# Fitting a minibinder to a HAD family hydrolase

How can a small protein grip a surface where charged side chains, which are costly to strip of water, lie among aromatic and oily ones? That is the problem posed by this patch of helices and loops on a HAD family hydrolase from unclassified Candidatus Saccharibacteria. The binder has 63 residues and meets it with four strands and their loops.

Target sequence: MKVEAIIFDCFGVLYQGSLDHLMELCPKDRRRELKDISHSFDYGFVDSREFIDQVAEILAMTADAVTEIMQRAHVKNVLLTDYIHQLRKSYKVAMLSNIGRGTMSSLFSSEELDDLFDVVVLSGDIGMAKPEVRIYEHTSMLLGVSEDRCVMIDDMLPNLSGAEAAGMSAVLYRDVADLRKELSERFGVQ

Starting binder: MRFNGLKINFKYYEYDEEELEELLEELKELGVDNPFVYYEDGDITVHFIYDNNIFFVYFDLDD

Here is the predicted structure of the unmutated complex.
Amino acid sequence: MKVEAIIFDCFGVLYQGSLDHLMELCPKDRRRELKDISHSFDYGFVDSREFIDQVAEILAMTADAVTEIMQRAHVKNVLLTDYIHQLRKSYKVAMLSNIGRGTMSSLFSSEELDDLFDVVVLSGDIGMAKPEVRIYEHTSMLLGVSEDRCVMIDDMLPNLSGAEAAGMSAVLYRDVADLRKELSERFGVQ
Amino acid sequence: MRFNGLKINFKYYEYDEEELEELLEELKELGVDNPFVYYEDGDITVHFIYDNNIFFVYFDLDD
């Protein structure tokens, strides 16, 4: 199999996400509400202001406190962004992220996104989300690469299953060293 | 609502193996052959799209 494109998840791969921390702070009897609003945010049914306001009400915090928690949790994976710069010499590279509207600009500048990725697909901007097959097909179309020449890199098993259902190969992300090894051994990617 | 009039639905049940199996069979009859089934935060989650509705159906495993 010949790989032409490599597709990266954001949260749990390129950045630490905040949802796990927000869930830990959430009263157990309100975790379903937090989970529901997070899915609604990822699909674009609510904007970032409404998301933060609802999370604040659920956690009994101010909106500013929620924003600070989210911002503090977002830690960039610099080893991986360095590797992506290398990969772009030989492969098309995309980001495919379940992420609510307005969040990406706080993680990457538009210049950084252009330097790292040929294509950026954000669930909240288009009303589709992983693990739905159609978001992987949409990403493949924008890349101009057939699904069977794409590899999806994600830390969530359902999202890997969705990529495989769309006809892509999938790799579970753990860290950059494991990723380099797996891409080399399975796909001949250096 | 966003693209194509999509709506999102959340359903919550206590885990029961027979009820989960009945849901999966009903989905198959409705033409939803490949729902995504996974563990998430103490729940078995069944996620699928049907008739322009996004579904998250949670089966609480308790404890």

Every structure and every verdict on binding here comes from computation, not experiment. Each design makes replacements in the template, the best binder up to that point, and is compared with it.

## Design 1: I54→V

Problem: Binder I54, on strand 4, rests against target Y43 and F45. What does the shorter valine do?

Solution: The design ranks about the same, so the template stays. V54 keeps Y43 but loses F45, while binder F3 gains target I126 and binder R2 leaves the like-charged target R101. A slightly smaller branched side chain seems adequate.

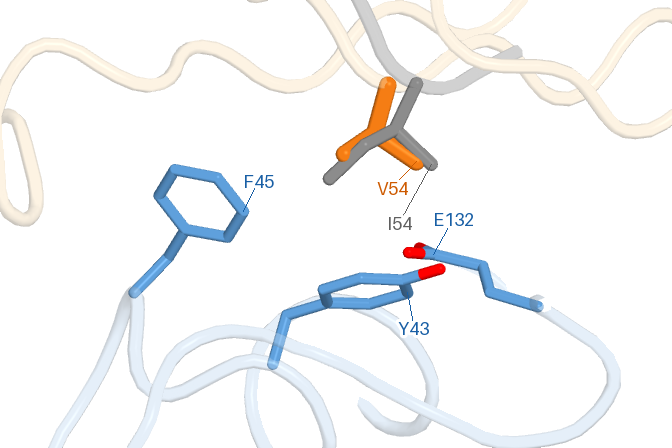
I54→V near target Y43, F45 and E132, with the old side chain gray, the new one orange and target residues blue. The close-ups each come from a single predicted structure, whose polar contacts are dashed; a bond that most other predictions lack is treated as absent in the text.

## Design 2: I49→V and I54→F

Problem: Binder I49, on strand 3, lies against target E132, and I54 against target Y43 and F45. What if the first shrinks and the second becomes aromatic?

Solution: The pair ranks far worse and is dropped. The binder cannot be placed reliably, so contacts offer no explanation. The ring may crowd the target's aromatics, but neither replacement is tested alone.

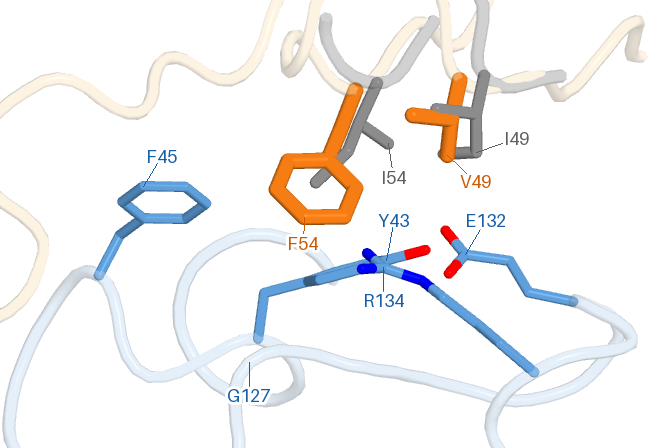
I49→V and I54→F near target Y43, F45, G127, E132 and R134.

## Design 3: D41→Y

Problem: Binder D41, in a loop, only grazes target M23 and K35. How does tyrosine compare?

Solution: It is predicted to stabilize the complex, and this design becomes the template. Y41 lies against target L19, D20, M23 and K35 and hydrogen-bonds to D20, while binder E40 gains a hydrogen bond to target H39. Tyrosine probably suits this mixed patch because its ring covers oily surface while its hydroxyl serves the carboxylate.

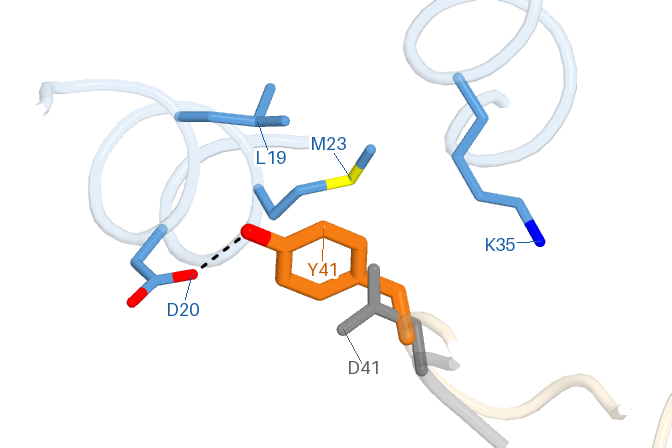
D41→Y near target L19, D20, M23 and K35.

## Design 4: L6→Y and F10→Y

Problem: Binder loop residue L6 brushes target F45, G127 and R134, and F10, on strand 1, covers target D36 and H39. What comes of tyrosine at both?

Solution: The ranking hardly moves, and the template stands. Y6 meets target R134. Y10 keeps the old contacts and hydrogen-bonds to target S40 and the backbone of D36 and S40. Binder N4 also bonds to the backbone of target I126. These bonds may merely replace bonds to water.

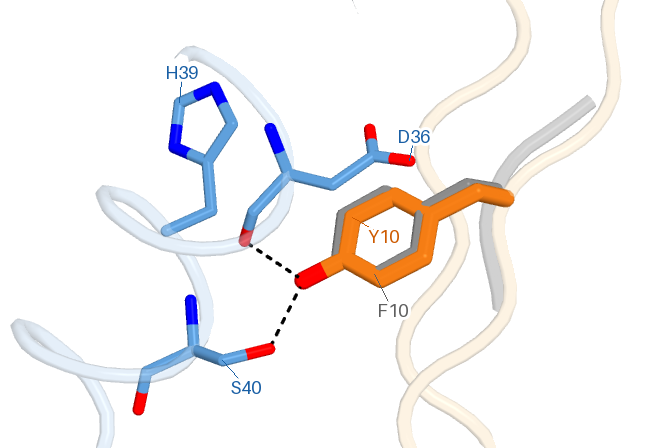
F10→Y near target D36, H39 and S40.

## Design 5: F3→V

Problem: Binder F3, in the N-terminal loop, sits against target I126 and G127. What happens when valine replaces the ring?

Solution: This design ranks better and takes over as the template. V3 touches a different partner, target F45. A compact, uncharged side chain may let the loop settle more comfortably beside that ring.

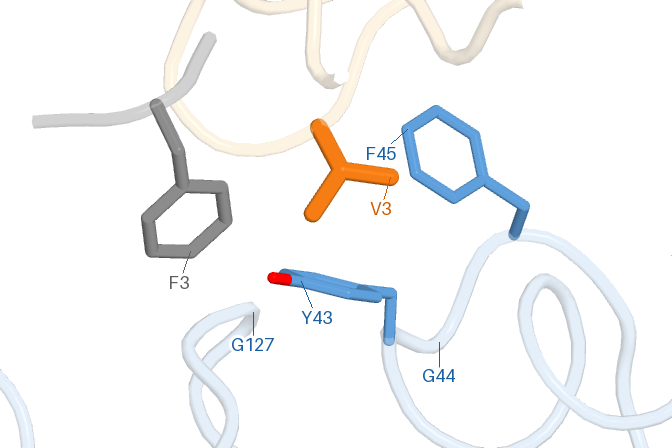
F3→V near target Y43, G44, F45 and G127, with the old binder laid onto the new pose.

## Design 6: L6→Y

Problem: Binder L6 now makes only glancing contact with target F45 and R134. What does tyrosine do on its own?

Solution: Predicted stability is essentially unchanged, and L6 is retained. Y6 leans on target R134 and hydrogen-bonds to it, but pinning a flexible arginine may cost as much as it returns.

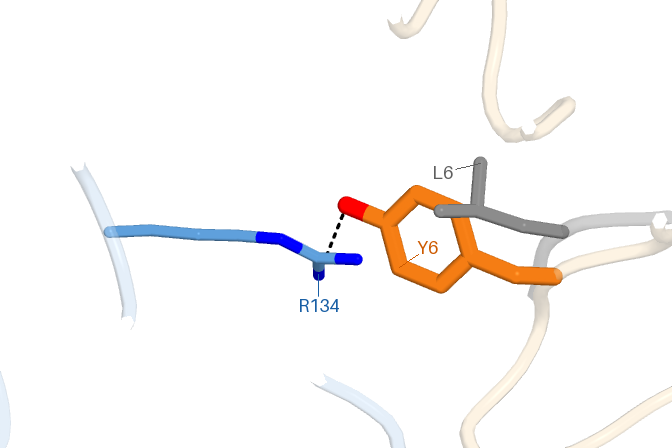
L6→Y near target R134.

## Design 7: Y58→F

Problem: Binder Y58, on strand 4, lies along target K35. Does removing its hydroxyl matter?

Solution: The design ranks level with the template, which stays. F58 holds the same contact with target K35, suggesting that the ring does the work here.

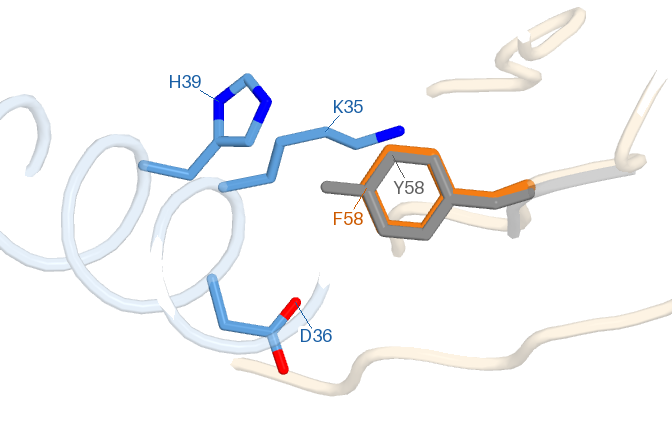
Y58→F near target K35, D36 and H39.

## Design 8: I54→G

Problem: Binder I54 still contacts target Y43 and F45. What follows from removing its side chain?

Solution: Glycine is predicted to destabilize the complex severely and is rejected. No dependable binding arrangement emerges. Since valine is tolerated, the position probably needs some nonpolar bulk, and glycine's flexibility may also loosen the strand.

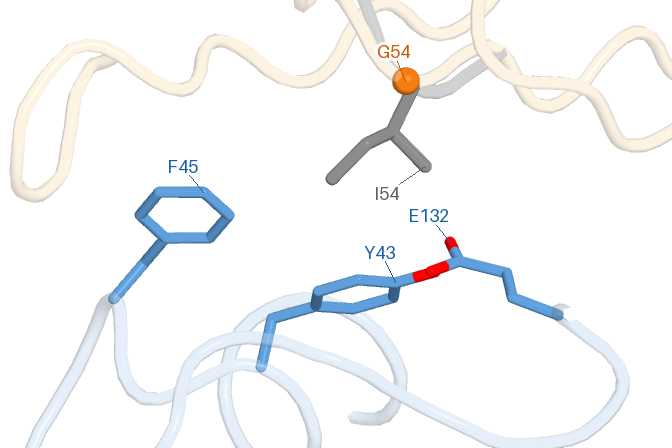
I54→G near target Y43, F45 and E132.

## Design 9: D43→E

Problem: Binder D43, on strand 3, forms a salt bridge with target K35. What if the same charge has a longer reach?

Solution: The design ranks worse, so aspartate stays. E43 bridges to both target R32 and K35, but binder E40 loses target K35 and H39, and binder Y41 loses target L19. The longer side chain apparently gains its bridge at the expense of its neighbours.

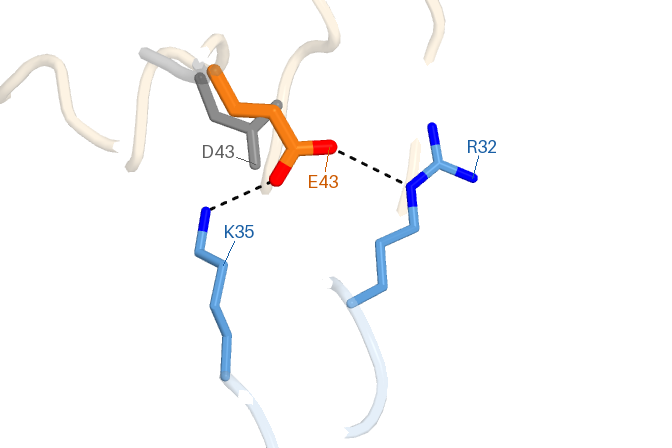
D43→E near target R32 and K35.

## Design 10: I49→N

Problem: Binder I49 presses against target E132. How does a polar amide fare beside that acid?

Solution: Asparagine is predicted to destabilize the complex and is not kept. N49 hydrogen-bonds to target E132 and binder L6 gains target F45 and G127, but binder Y41 no longer rests against target D20. The new bond may be a poor exchange for isoleucine's nonpolar bulk and preference for strands.

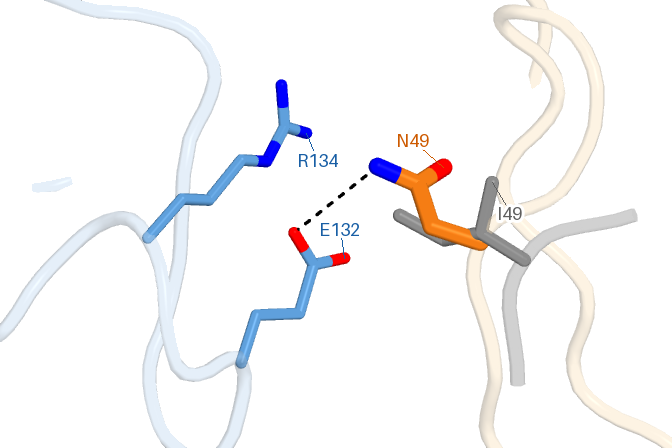
I49→N near target E132 and R134.

## Design 11: F56→L

Problem: Binder F56, on strand 4, contacts target H39 and Y43. What changes with leucine?

Solution: The two rank about equally, leaving the template unchanged. L56 keeps target H39 but gives up Y43, and binder H47 loses target P131. Binder I8 picks up target Y43 and binder I49 reaches target R134, which may compensate.

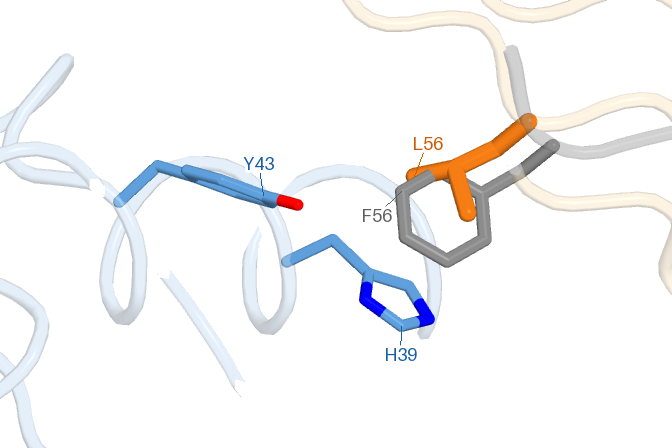
F56→L near target H39 and Y43.

## Design 12: V3→E and F10→L

Problem: Binder V3 touches target F45, while F10 spans target D36 and H39. What do an acid at the first and leucine at the second bring?

Solution: Together they rank far worse and are discarded. E3 finds no lasting partner, L10 keeps only target D36, and binder H47 loses target P131. Uncovering target F45 or H39 could be responsible, but the effects cannot be separated.

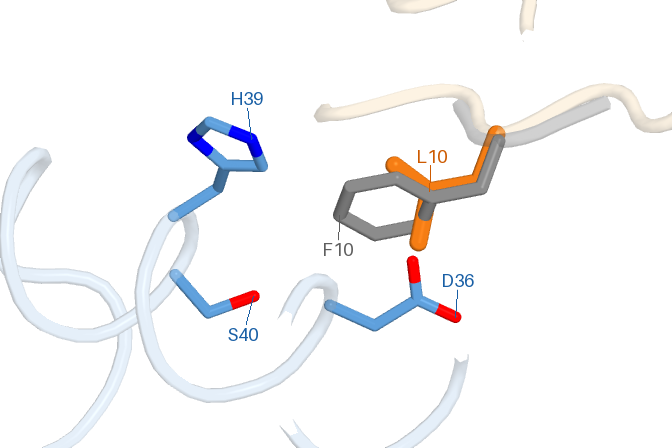
F10→L near target D36, H39 and S40.

## Design 13: V3→K

Problem: Binder V3 is in contact with target F45. How does a long, positive side chain perform there?

Solution: The design ranks worse, and valine remains. K3 still reaches target F45, but its charge comes close to target R101, and binder H47 loses target P131. Repulsion is a plausible cause, although the acid in design 12 finds no hold here either.

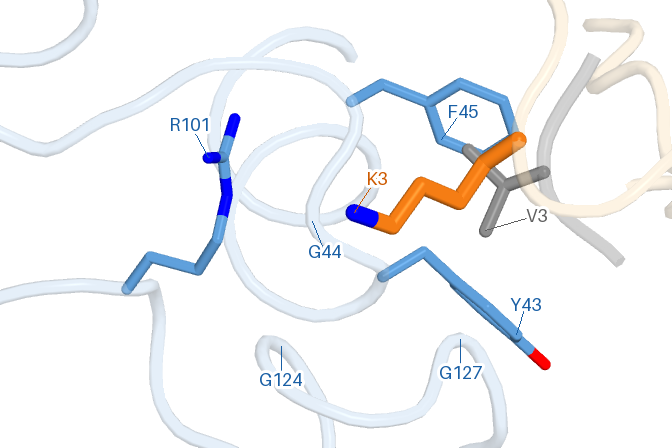
V3→K near target Y43, G44, F45, R101, G124 and G127.

## Design 14: Y38→W and H47→A

Problem: Binder Y38, on strand 2, rests on target P158. Binder H47, on strand 3, touches target Y43 and P131 and hydrogen-bonds to Y43. What if one ring grows and the other goes?

Solution: The combination is predicted to destabilize the complex, so the template holds. W38 covers target P131 and P158, while A47 makes no sustained contact. Binder I8 gains target S40 and binder F36 gains target E132, but binder F10 loses target H39. Tryptophan may not make up for histidine's lost contacts, though neither replacement is isolated.

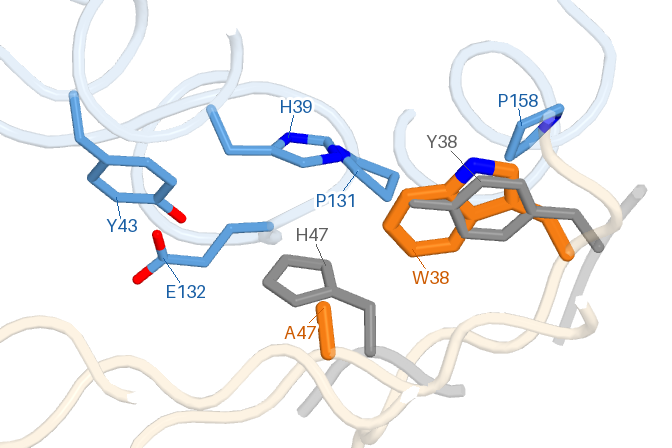
Y38→W and H47→A near target H39, Y43, P131, E132 and P158.

## Design 15: K7→L and I8→H

Problem: On strand 1, binder K7 skims target F45 and I8 sits firmly against it. What results from leucine and histidine at these positions?

Solution: This design ranks far worse and is set aside. Neither new residue holds a contact. Binder V3 loses target F45, binder Y12 loses its hydrogen bond to target D36, and binder H47 loses target P131. A polar ring may suit F45 poorly, but the blame cannot be assigned to one replacement.

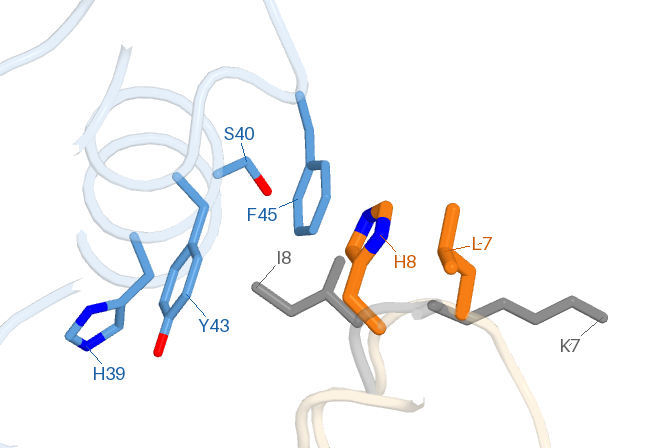
K7→L and I8→H near target H39, S40, Y43 and F45.

## Design 16: M1→Q and Y12→L

Problem: Binder M1 touches target F45. Binder Y12, on strand 1, lies against target R32 and D36, hydrogen-bonding to D36 and the backbone of R32. How do glutamine and leucine compare?

Solution: The pair is predicted to stabilize the complex and is carried forward. Q1 keeps target F45 and hydrogen-bonds to its backbone. L12 retains only its contact with target R32, which gains a salt bridge with binder D43 and close contact with binder D60. Glutamine may anchor the terminus, and leucine may free the arginine to meet these acids, but neither can be credited alone.

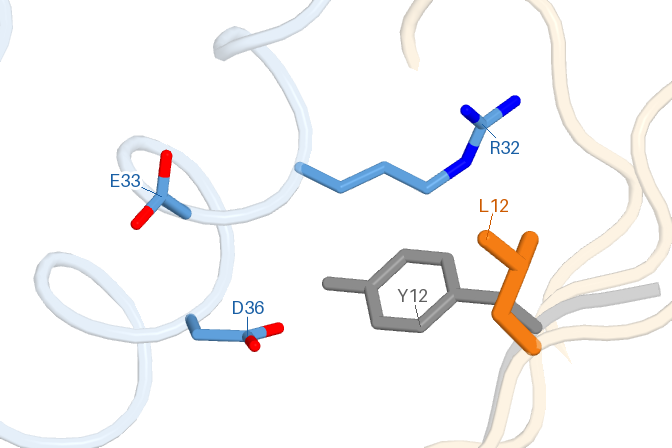
Y12→L near target R32, E33 and D36.

## What this target wants from a binder

Design 16 is the best overall and ranks far better than the start, with a confidently predicted interface. It carries M1→Q, F3→V, Y12→L and D41→Y.

Final binder: QRVNGLKINFKLYEYDEEELEELLEELKELGVDNPFVYYEYGDITVHFIYDNNIFFVYFDLDD

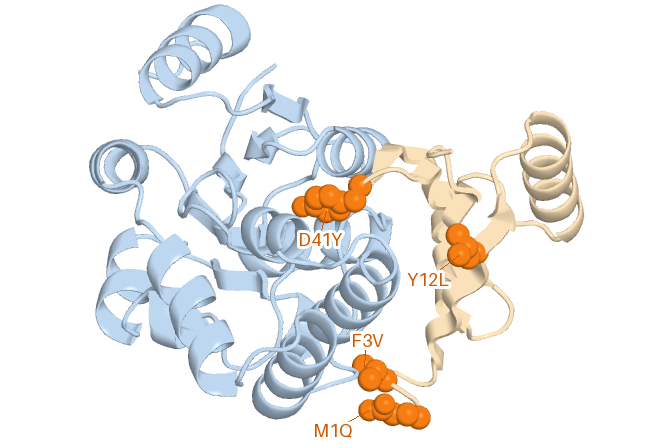
The final complex, with the target pale blue, the binder pale orange and the side chains that differ from the start shown as orange spheres.

The predictions favor nonpolar cover over target H39, Y43 and F45, supplied by binder V3, I8, F10, I54 and F56. Position 3 does best small and uncharged. Position 54 accepts isoleucine or valine, and 56 accepts phenylalanine or leucine.

Around target K35, they favor tyrosine at binder 41, reaching target L19, D20 and M23, and either tested ring at binder 58. Binder acids E40, D43 and D60 meet target R32, K35 and H39, with aspartate preferred to glutamate at 43. Q1 and L12 are supported only as a pair.

Across the site, the favored model keeps binder F36, Y38 and H47 against target P131 and P158, H47 bonded to target Y43, and isoleucine at binder 49 beside target E132.

The predictions argue against glycine at binder 54, asparagine at 49 and lysine at 3, and against the tested pairs that disturb binder I8, F10 and V3, H47, or I49 and I54. Above all, they do not favor adding a hydrogen bond or salt bridge at the cost of the packing around it.